How Changes to a Helical Minibinder Play Out on a DUF7793 Domain

The target is a DUF7793 domain-containing protein from Actinomycetota, and the binder is a 78-residue minibinder. The structures and the outcomes described here were all computed; nothing was measured.

Target sequence: MEEAPPVLYTGHHPPGMTLTRFGDGVIYMVADDGLVLDEKAARELRVQLATVTRRPYVVVSDLRGVPYIDREARALFADDDNGTVLATAVIAGSEGPIRILADRWQADNVVERPVAVFEGPDAALAWGHATAADLRAAGKLPGEAG

Starting binder sequence: SEEDELDEALRVLFEVNEKIKNGIEVEDEDYESLRKVARFGKRTPDKQLTRNVKKALKRFYRLMGGSGAIAEILEILN

Folding the sequences together gives this model.
């Protein structure tokens, strides 16, 4: 029997993301089909994530619905977000503009924190939960029960 | 700069993808823009970027049911 972390919250948020918070400190984001992430949208998402949790987290971002992310939004995502985002998985599929971006972003950021790119959600979520467990064992990710 | 060229490449790939998705004719100007993307993909020292540009162009080839223009553009990356 596989033990899944409890879902503490799920909801649809501007600018077009479904956000799911797991009890182990993973935030799962799924972008609506057709969501263009410009600077305004990226800032809105940052505000919305703050309403879902005030604690550091591992994020798993399903961006397969996102056809384009502009330069300003990419800069915001590369920022540490005040130490809030401890690790990132991006679901970008196997090809297309978002895969190009995700691979470049991974190459630019992997030295500073755990970063991974996936074709689909199953492997990404498994990685996210395992990474959250490692961070918790290292004392970097507090438990939600506390 | 390379970041400016990457931004332009991503914009071109996005715009052409939207045309194909919506059944809008891909025009000569679009093919010229795609040639610039391919030349950027060829020049970059980032081999993963080169591979991903090639994949994106191959996807357009498939989605258009074959295209002599896209096939010629892909030759730039060889």
């Amino acid at each position: 029997m596989e033990e899944a972390p409890p879902v503490l919250y799920t909801g649809h948020h501007p600018p077009g993301m479904t956000l799911t918070r797991f009890g182990d400190g993973v935030i799962y984001m799924v972008a609506d089909d057709g969501l263009v992430l410009d600077e305004k949208a990226a800032r809105e998402l940052r505000v919305q994530l703050a309403t879902v949790t005030r604690r550091p987290y591992v994020v798993v971002s399903d961006l397969r619905g996102v056809p384009y992310i502009d330069r300003e939004a990419r800069a915001l995502f590369a920022d540490d977000d005040n130490g809030t985002v401890l690790a990132t998985a991006v679901i970008a599929g196997s090809e297309g503009p978002i895969r190009i971006l995700a691979d470049r972003w991974q190459a630019d950021n992997v030295v500073e924190r755990p970063v991974a790119v996936f074709e689909g959600p199953d492997a990404a979520l498994a990685w996210g939960h395992a990474t959250a467990a490692d961070l918790r064992a290292a004392g970097k990710l507090p438990g939600e029960a506390g | 700069s390379e970041e400016d060229e990457l931004d332009e490449a991503l914009r071109v790939l996005f715009e052409v993808n939207e045309k194909i998705k919506n059944g809008i004719e891909v025009e000569d100007e679009d093919y010229e823009s795609l040639r610039k993307v391919a030349r950027f993909g060829k020049r970059t020292p980032d081999k993963q970027l080169t591979r991903n540009v090639k994949k994106a162009l191959k996807r357009f080839y498939r989605l258009m049911g074959g295209s002599g223009a896209i096939a010629e553009i892909l030759e730039i990356l060889n």

The target's site mixes charge and grease. R71, R74 and R104 give it a strongly positive side, P97, I100 and L101 a nonpolar middle, and P67 and Y68 a further nonpolar patch in a loop. E95 and D103 add negative charge. In the starting model, binder helix 1 set E2, E3, D4 and D7 among the arginines, L10 on the nonpolar middle and F14 against P67 and Y68. Binder helix 3 placed Q48 and N52 near D103, and K55, R59 and R62 near E95. Each candidate below altered the best design so far.

1. The first candidate carried L10M, in helix 1, and was inferior by the score, so the starting design stayed the best design so far. L10 had rested on the target's P97, I100 and L101. M10 had no reliably modelled position there. Both side chains are nonpolar, but methionine is more flexible, which may have made a settled fit harder to keep.

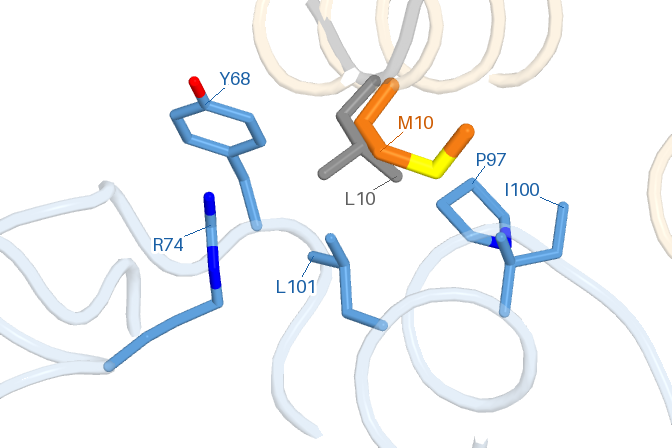
Close-up of L10M, with the old side chain gray, the new one orange and the target's Y68, R74, P97, I100 and L101 blue. Each close-up shows one of several predicted models, with close polar atoms joined by dashes; a bond that most other predictions lack is treated as absent in the text.

2. The next change was R43K, in helix 2. It left the score about where it was, and the starting design was kept. Neither R43 nor K43 held a steady contact with the target, and the positive charge was the same, so there was little reason to expect a shift.

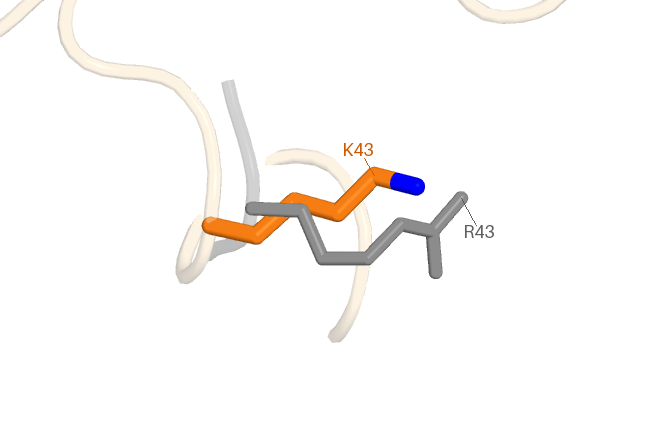
Close-up of R43K, where no target residue is close enough to be drawn.

3. This candidate combined E2R in helix 1 with K55R and R59F in helix 3. Together they were expected to hurt binding, and the starting design was retained. E2 had formed a salt bridge with the target's R104, while K55 and R59 had both engaged E95, R59 through a salt bridge. None of the three replacements was placed with confidence. E2R put positive charge where a positive partner waited, and R59F gave up a charge that matched E95; either may have contributed, but the trial cannot separate them.

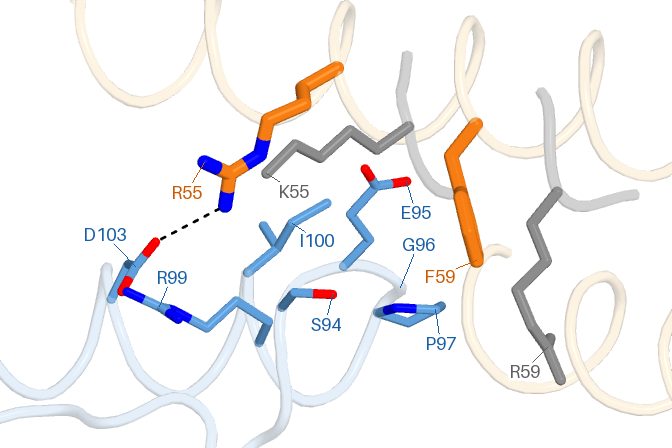
Close-up of K55R and R59F, with the target's S94, E95, G96, P97, R99, I100 and D103.

4. K55R was then tried alone, and the result was roughly level with the best design so far, which did not change. K55 had hydrogen-bonded to the backbone of the target's S94 and lain against E95; R55 made only marginal contact with both. The positive charge was preserved, which may be why the weaker contact cost so little.

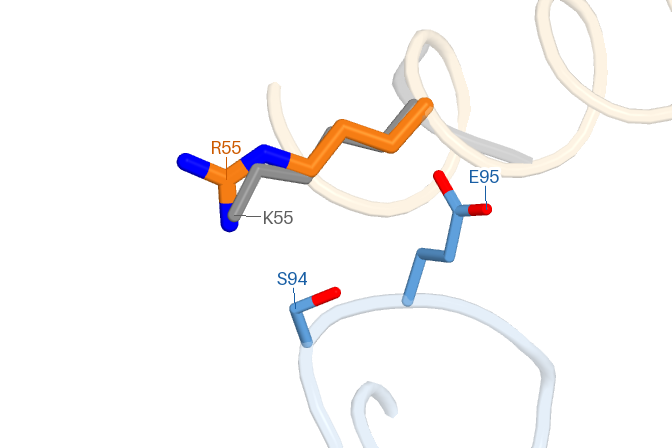
Close-up of K55R, with the target's S94 and E95.

5. R62Q, in helix 3, was far superior by the score and became the best design so far. R62 had made a salt bridge with the target's E95, whereas Q62 held no steady contact. The lost contact does not explain the gain. One possibility is that R59, which also paired with E95, made a second arginine there unnecessary.

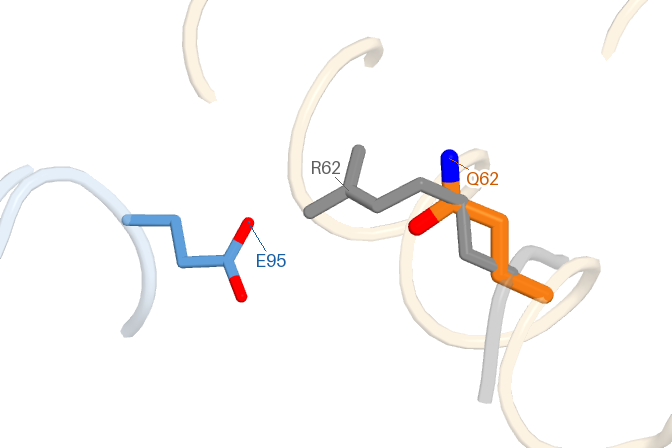
Close-up of R62Q, with the target's E95.

6. Next came L6F, in helix 1, which was expected to help and was carried forward with R62Q. L6 had touched only the target's R104. F6 kept that contact and added I100 and L101. The larger aromatic ring probably covered more of the nonpolar surface.

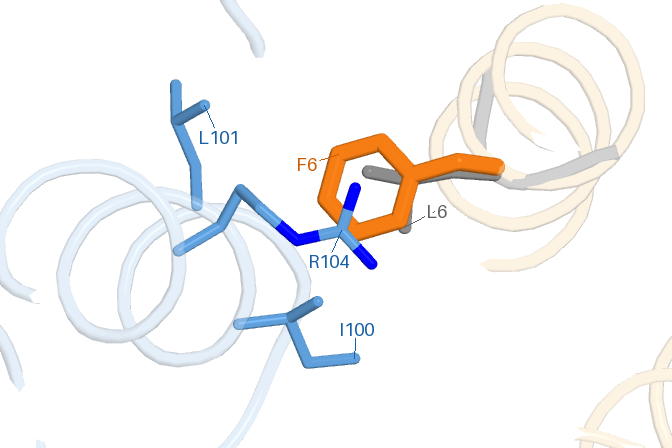
Close-up of L6F, with the target's I100, L101 and R104.

7. The same position was changed again, this time by F6G, and the candidate was far inferior by the score. F6 stayed. Its contacts with the target's I100, L101 and R104 had no replacement, since glycine has no side chain to offer. Glycine also tends to loosen helices, which may have added to the predicted loss.

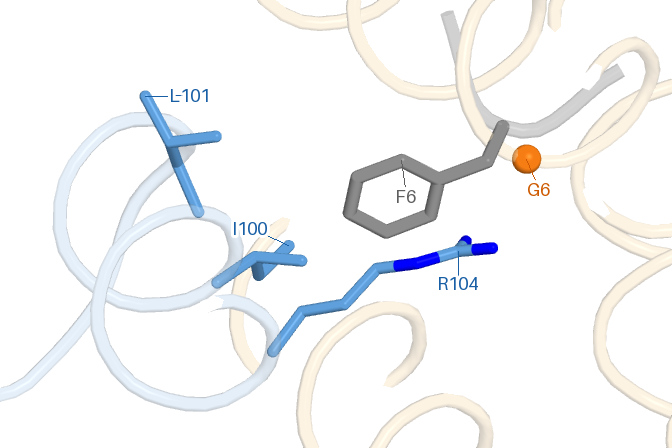
Close-up of F6G, with the target's I100, L101 and R104.

8. Q62R restored the arginine at position 62, now beside F6. It was expected to hurt, so Q62 was kept. R62 regained its salt bridge with the target's E95, but R59 lost its own to the same residue. Elsewhere F6 came away from L101 and D7 no longer lay against R71, while F14 and N17 picked up contacts with P97. Two arginines may have been competing for one glutamate.

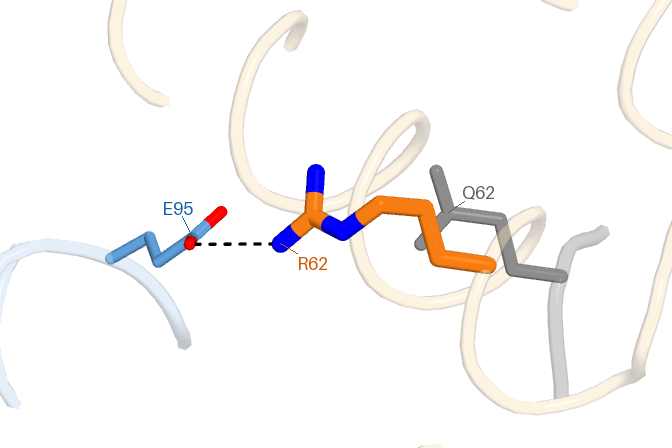
Close-up of Q62R, with the target's E95.

9. F14T, near the end of helix 1, was inferior by the score, and F14 was retained. The phenylalanine had sat against the target's V36, P67 and Y68; T14 touched P97 instead. Contacts from D7 to R71 and from R11 to Y68 also disappeared. Threonine is small and partly polar, so it probably made a poor substitute for an aromatic ring on this nonpolar patch.

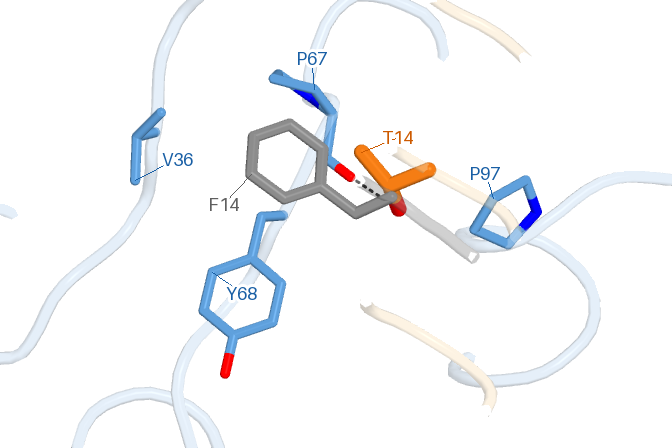
Close-up of F14T, with the target's V36, P67, Y68 and P97.

10. With L49E, in helix 3, the score hardly moved, and the best design so far stood. L49 had made only slight contact with the target's I100 and R104, while E49 formed a salt bridge with R104. The opposite charges suit each other, but any benefit may have been offset by the cost of burying a charge or losing a nonpolar side chain.

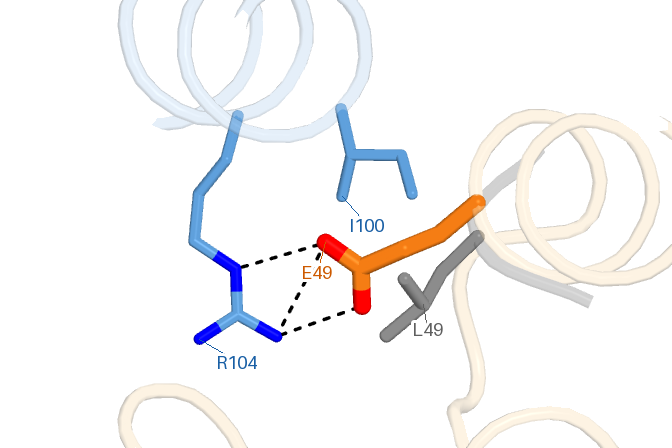
Close-up of L49E, with the target's I100 and R104.

11. L10W returned to position 10 and was far inferior by the score, leaving L10 in place. The leucine had nestled against the target's P97 and I100; the tryptophan could not be placed reliably. It is nonpolar enough for the surroundings, so its bulk is the likelier problem.

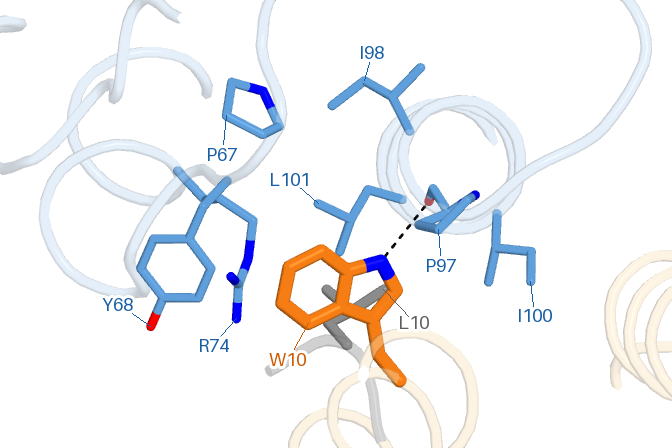
Close-up of L10W, with the target's P67, Y68, R74, P97, I98, I100 and L101.

12. Q48N, in helix 3, was predicted to make almost no difference, and Q48 was kept. Q48 had lain against the target's D103, a contact N48 did not hold steadily. Asparagine has the same polar group on a shorter chain, so it may simply not have reached. The contact seems to have counted for little in the prediction.

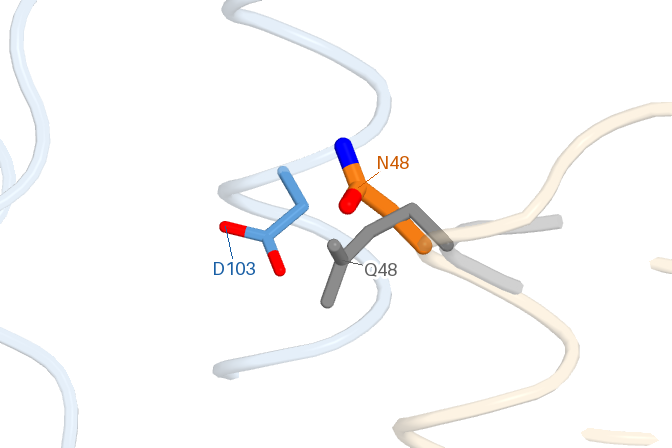
Close-up of Q48N, with the target's D103.

13. Three helix 3 changes came together here: T50S, V53I and Q62R. The candidate was expected to hurt and was set aside. Position 50 had no steady target contact before or after, and I53 only grazed I100. R62 again bridged to the target's E95 as R59 lost that partner, and F6 again left L101. This echoes Q62R alone, though the trio does not isolate a cause.

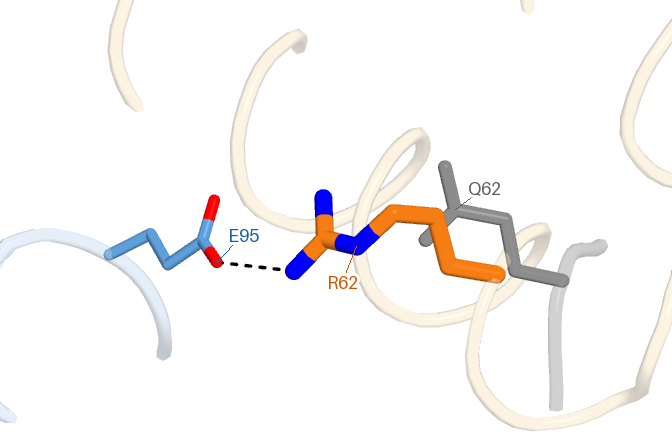
Close-up of Q62R, with the target's E95.

14. This candidate joined L10T and R11Y in helix 1 to Q62R in helix 3, and it came out about even with the best design so far, which was kept. T10 hydrogen-bonded to the target's Y68 and still touched I100 and L101, though not P97. Y11 stayed against Y68, and R62 bridged to E95. Since Q62R alone had scored worse, the helix 1 changes may have compensated, but which one did so is unknown.

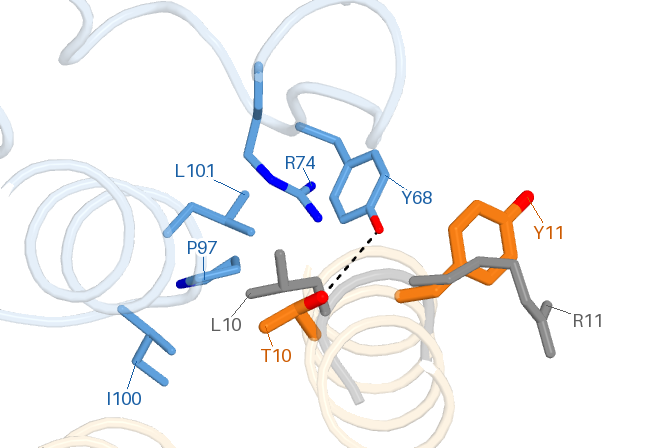
Close-up of L10T and R11Y, with the target's Y68, R74, P97, I100 and L101.

15. E3D, in helix 1, was inferior by the score, and E3 remained. In the best design so far E3 formed a salt bridge with the target's R71; D3 made only faint contact with R71 and R104. The charge was unchanged, so the shorter side chain probably fell short of its partner.

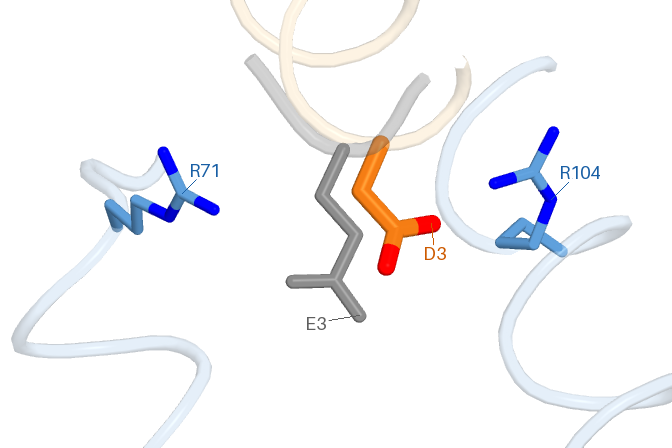
Close-up of E3D, with the target's R71 and R104.

16. D46E, in the loop before helix 3, brought no real change in score, and D46 was kept. D46 had been only loosely in touch with the target's R104, and the longer E46 formed a salt bridge with it. That extra pairing, like the one from E49, did not translate into a predicted gain.

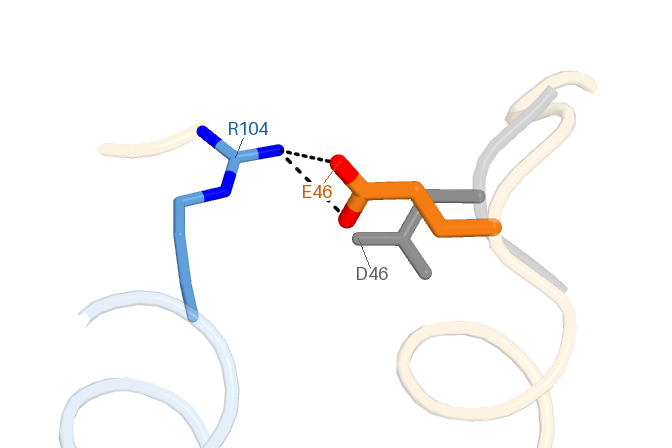
Close-up of D46E, with the target's R104.

17. D7E, in helix 1, was expected to hurt badly, and D7 was retained. E7 kept the salt bridges to the target's R71 and R74, so its own contacts do not explain the drop. Around it, F6 lost L101 and R11 lost Y68, while F14 and N17 gained P97. The longer side chain may have shifted the helix slightly.

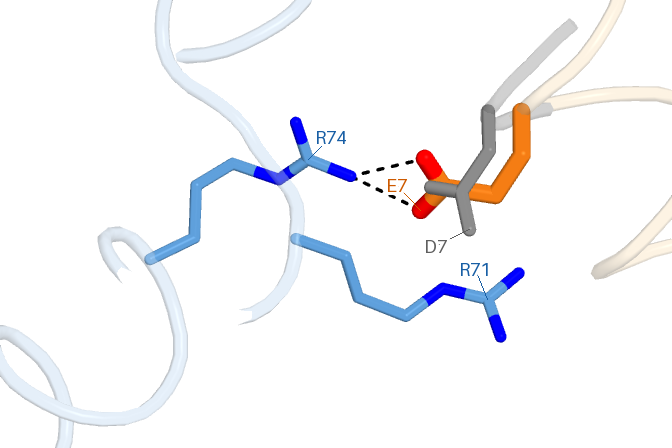
Close-up of D7E, with the target's R71 and R74.

18. E2A and L13V in helix 1 were combined with L49M in helix 3, and the candidate was far inferior by the score. The best design so far held. A2 lost the salt bridge to the target's R104, and D7 lost its bridge to R71. V13 settled on P97 and M49 on I100, without rescuing the result. Less negative charge facing the arginines is a plausible reason, but the three changes were not separated.

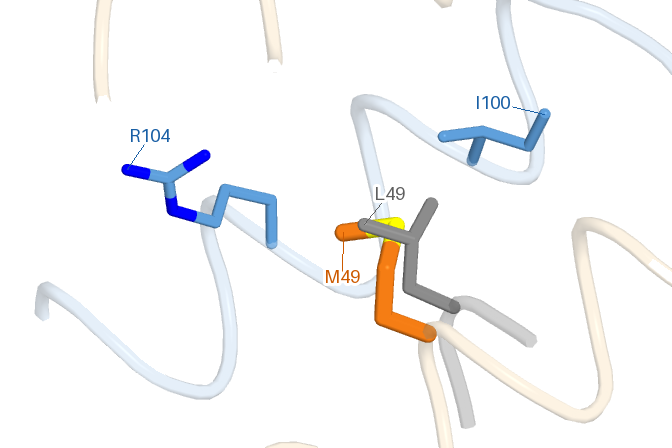
Close-up of L49M, with the target's I100 and R104.

19. F14W in helix 1, I24E in a loop and N52D in helix 3 arrived together, were superior by the score, and became the best design so far. W14 stayed on the target's P67 and Y68 but let go of V36. E24, like I24, had no steady contact. D52 kept I100 but gave up N52's hydrogen bond to D103, placing two negative charges close together. The contacts do not show which change helped.

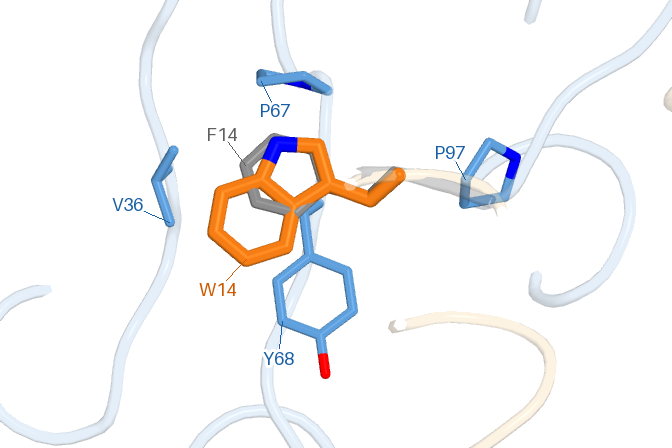
Close-up of F14W, with the target's V36, P67, Y68 and P97.

That candidate was the overall best, and far superior to the starting design by the score. It differs from the start by L6F, F14W, I24E, N52D and R62Q.

Final binder sequence: SEEDEFDEALRVLWEVNEKIKNGEEVEDEDYESLRKVARFGKRTPDKQLTRDVKKALKRFYQLMGGSGAIAEILEILN

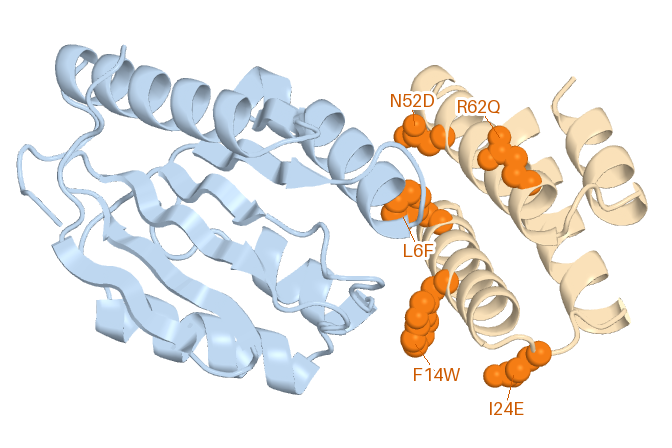
The whole final complex, with the target pale blue, the binder pale orange and the side chains that differ from the start shown as orange spheres.

What this target wants from a binder

The predictions favor a helix 1 that is acidic at its start and nonpolar further along. Positions 2, 3, 4 and 7 face the target's arginines and carry negative charge in the final model. Length matters too: glutamate was favored at 3 and aspartate at 7. The case for E2 is less certain, because it was altered only alongside other changes.

Position 6 favors a large aromatic side chain over I100 and L101, and glycine should be avoided there. Position 10 favors leucine over methionine or tryptophan; threonine was tolerated, but only in a combination. Position 14 favors an aromatic ring against P67 and Y68. Phenylalanine beat threonine, while tryptophan's own share of the final gain is unproven.

On helix 3, R59 appears to be partner enough for E95. Arginine at 62 is best avoided, despite its salt bridge, although one combination carrying it broke even. Positions 48 and 55 tolerated close relatives, and an added acid at 46 or 49 gained nothing despite reaching R104. Aspartate at 52 remains an open question, since it sits near D103. The broader lesson is that a new contact is not, by itself, a predicted improvement.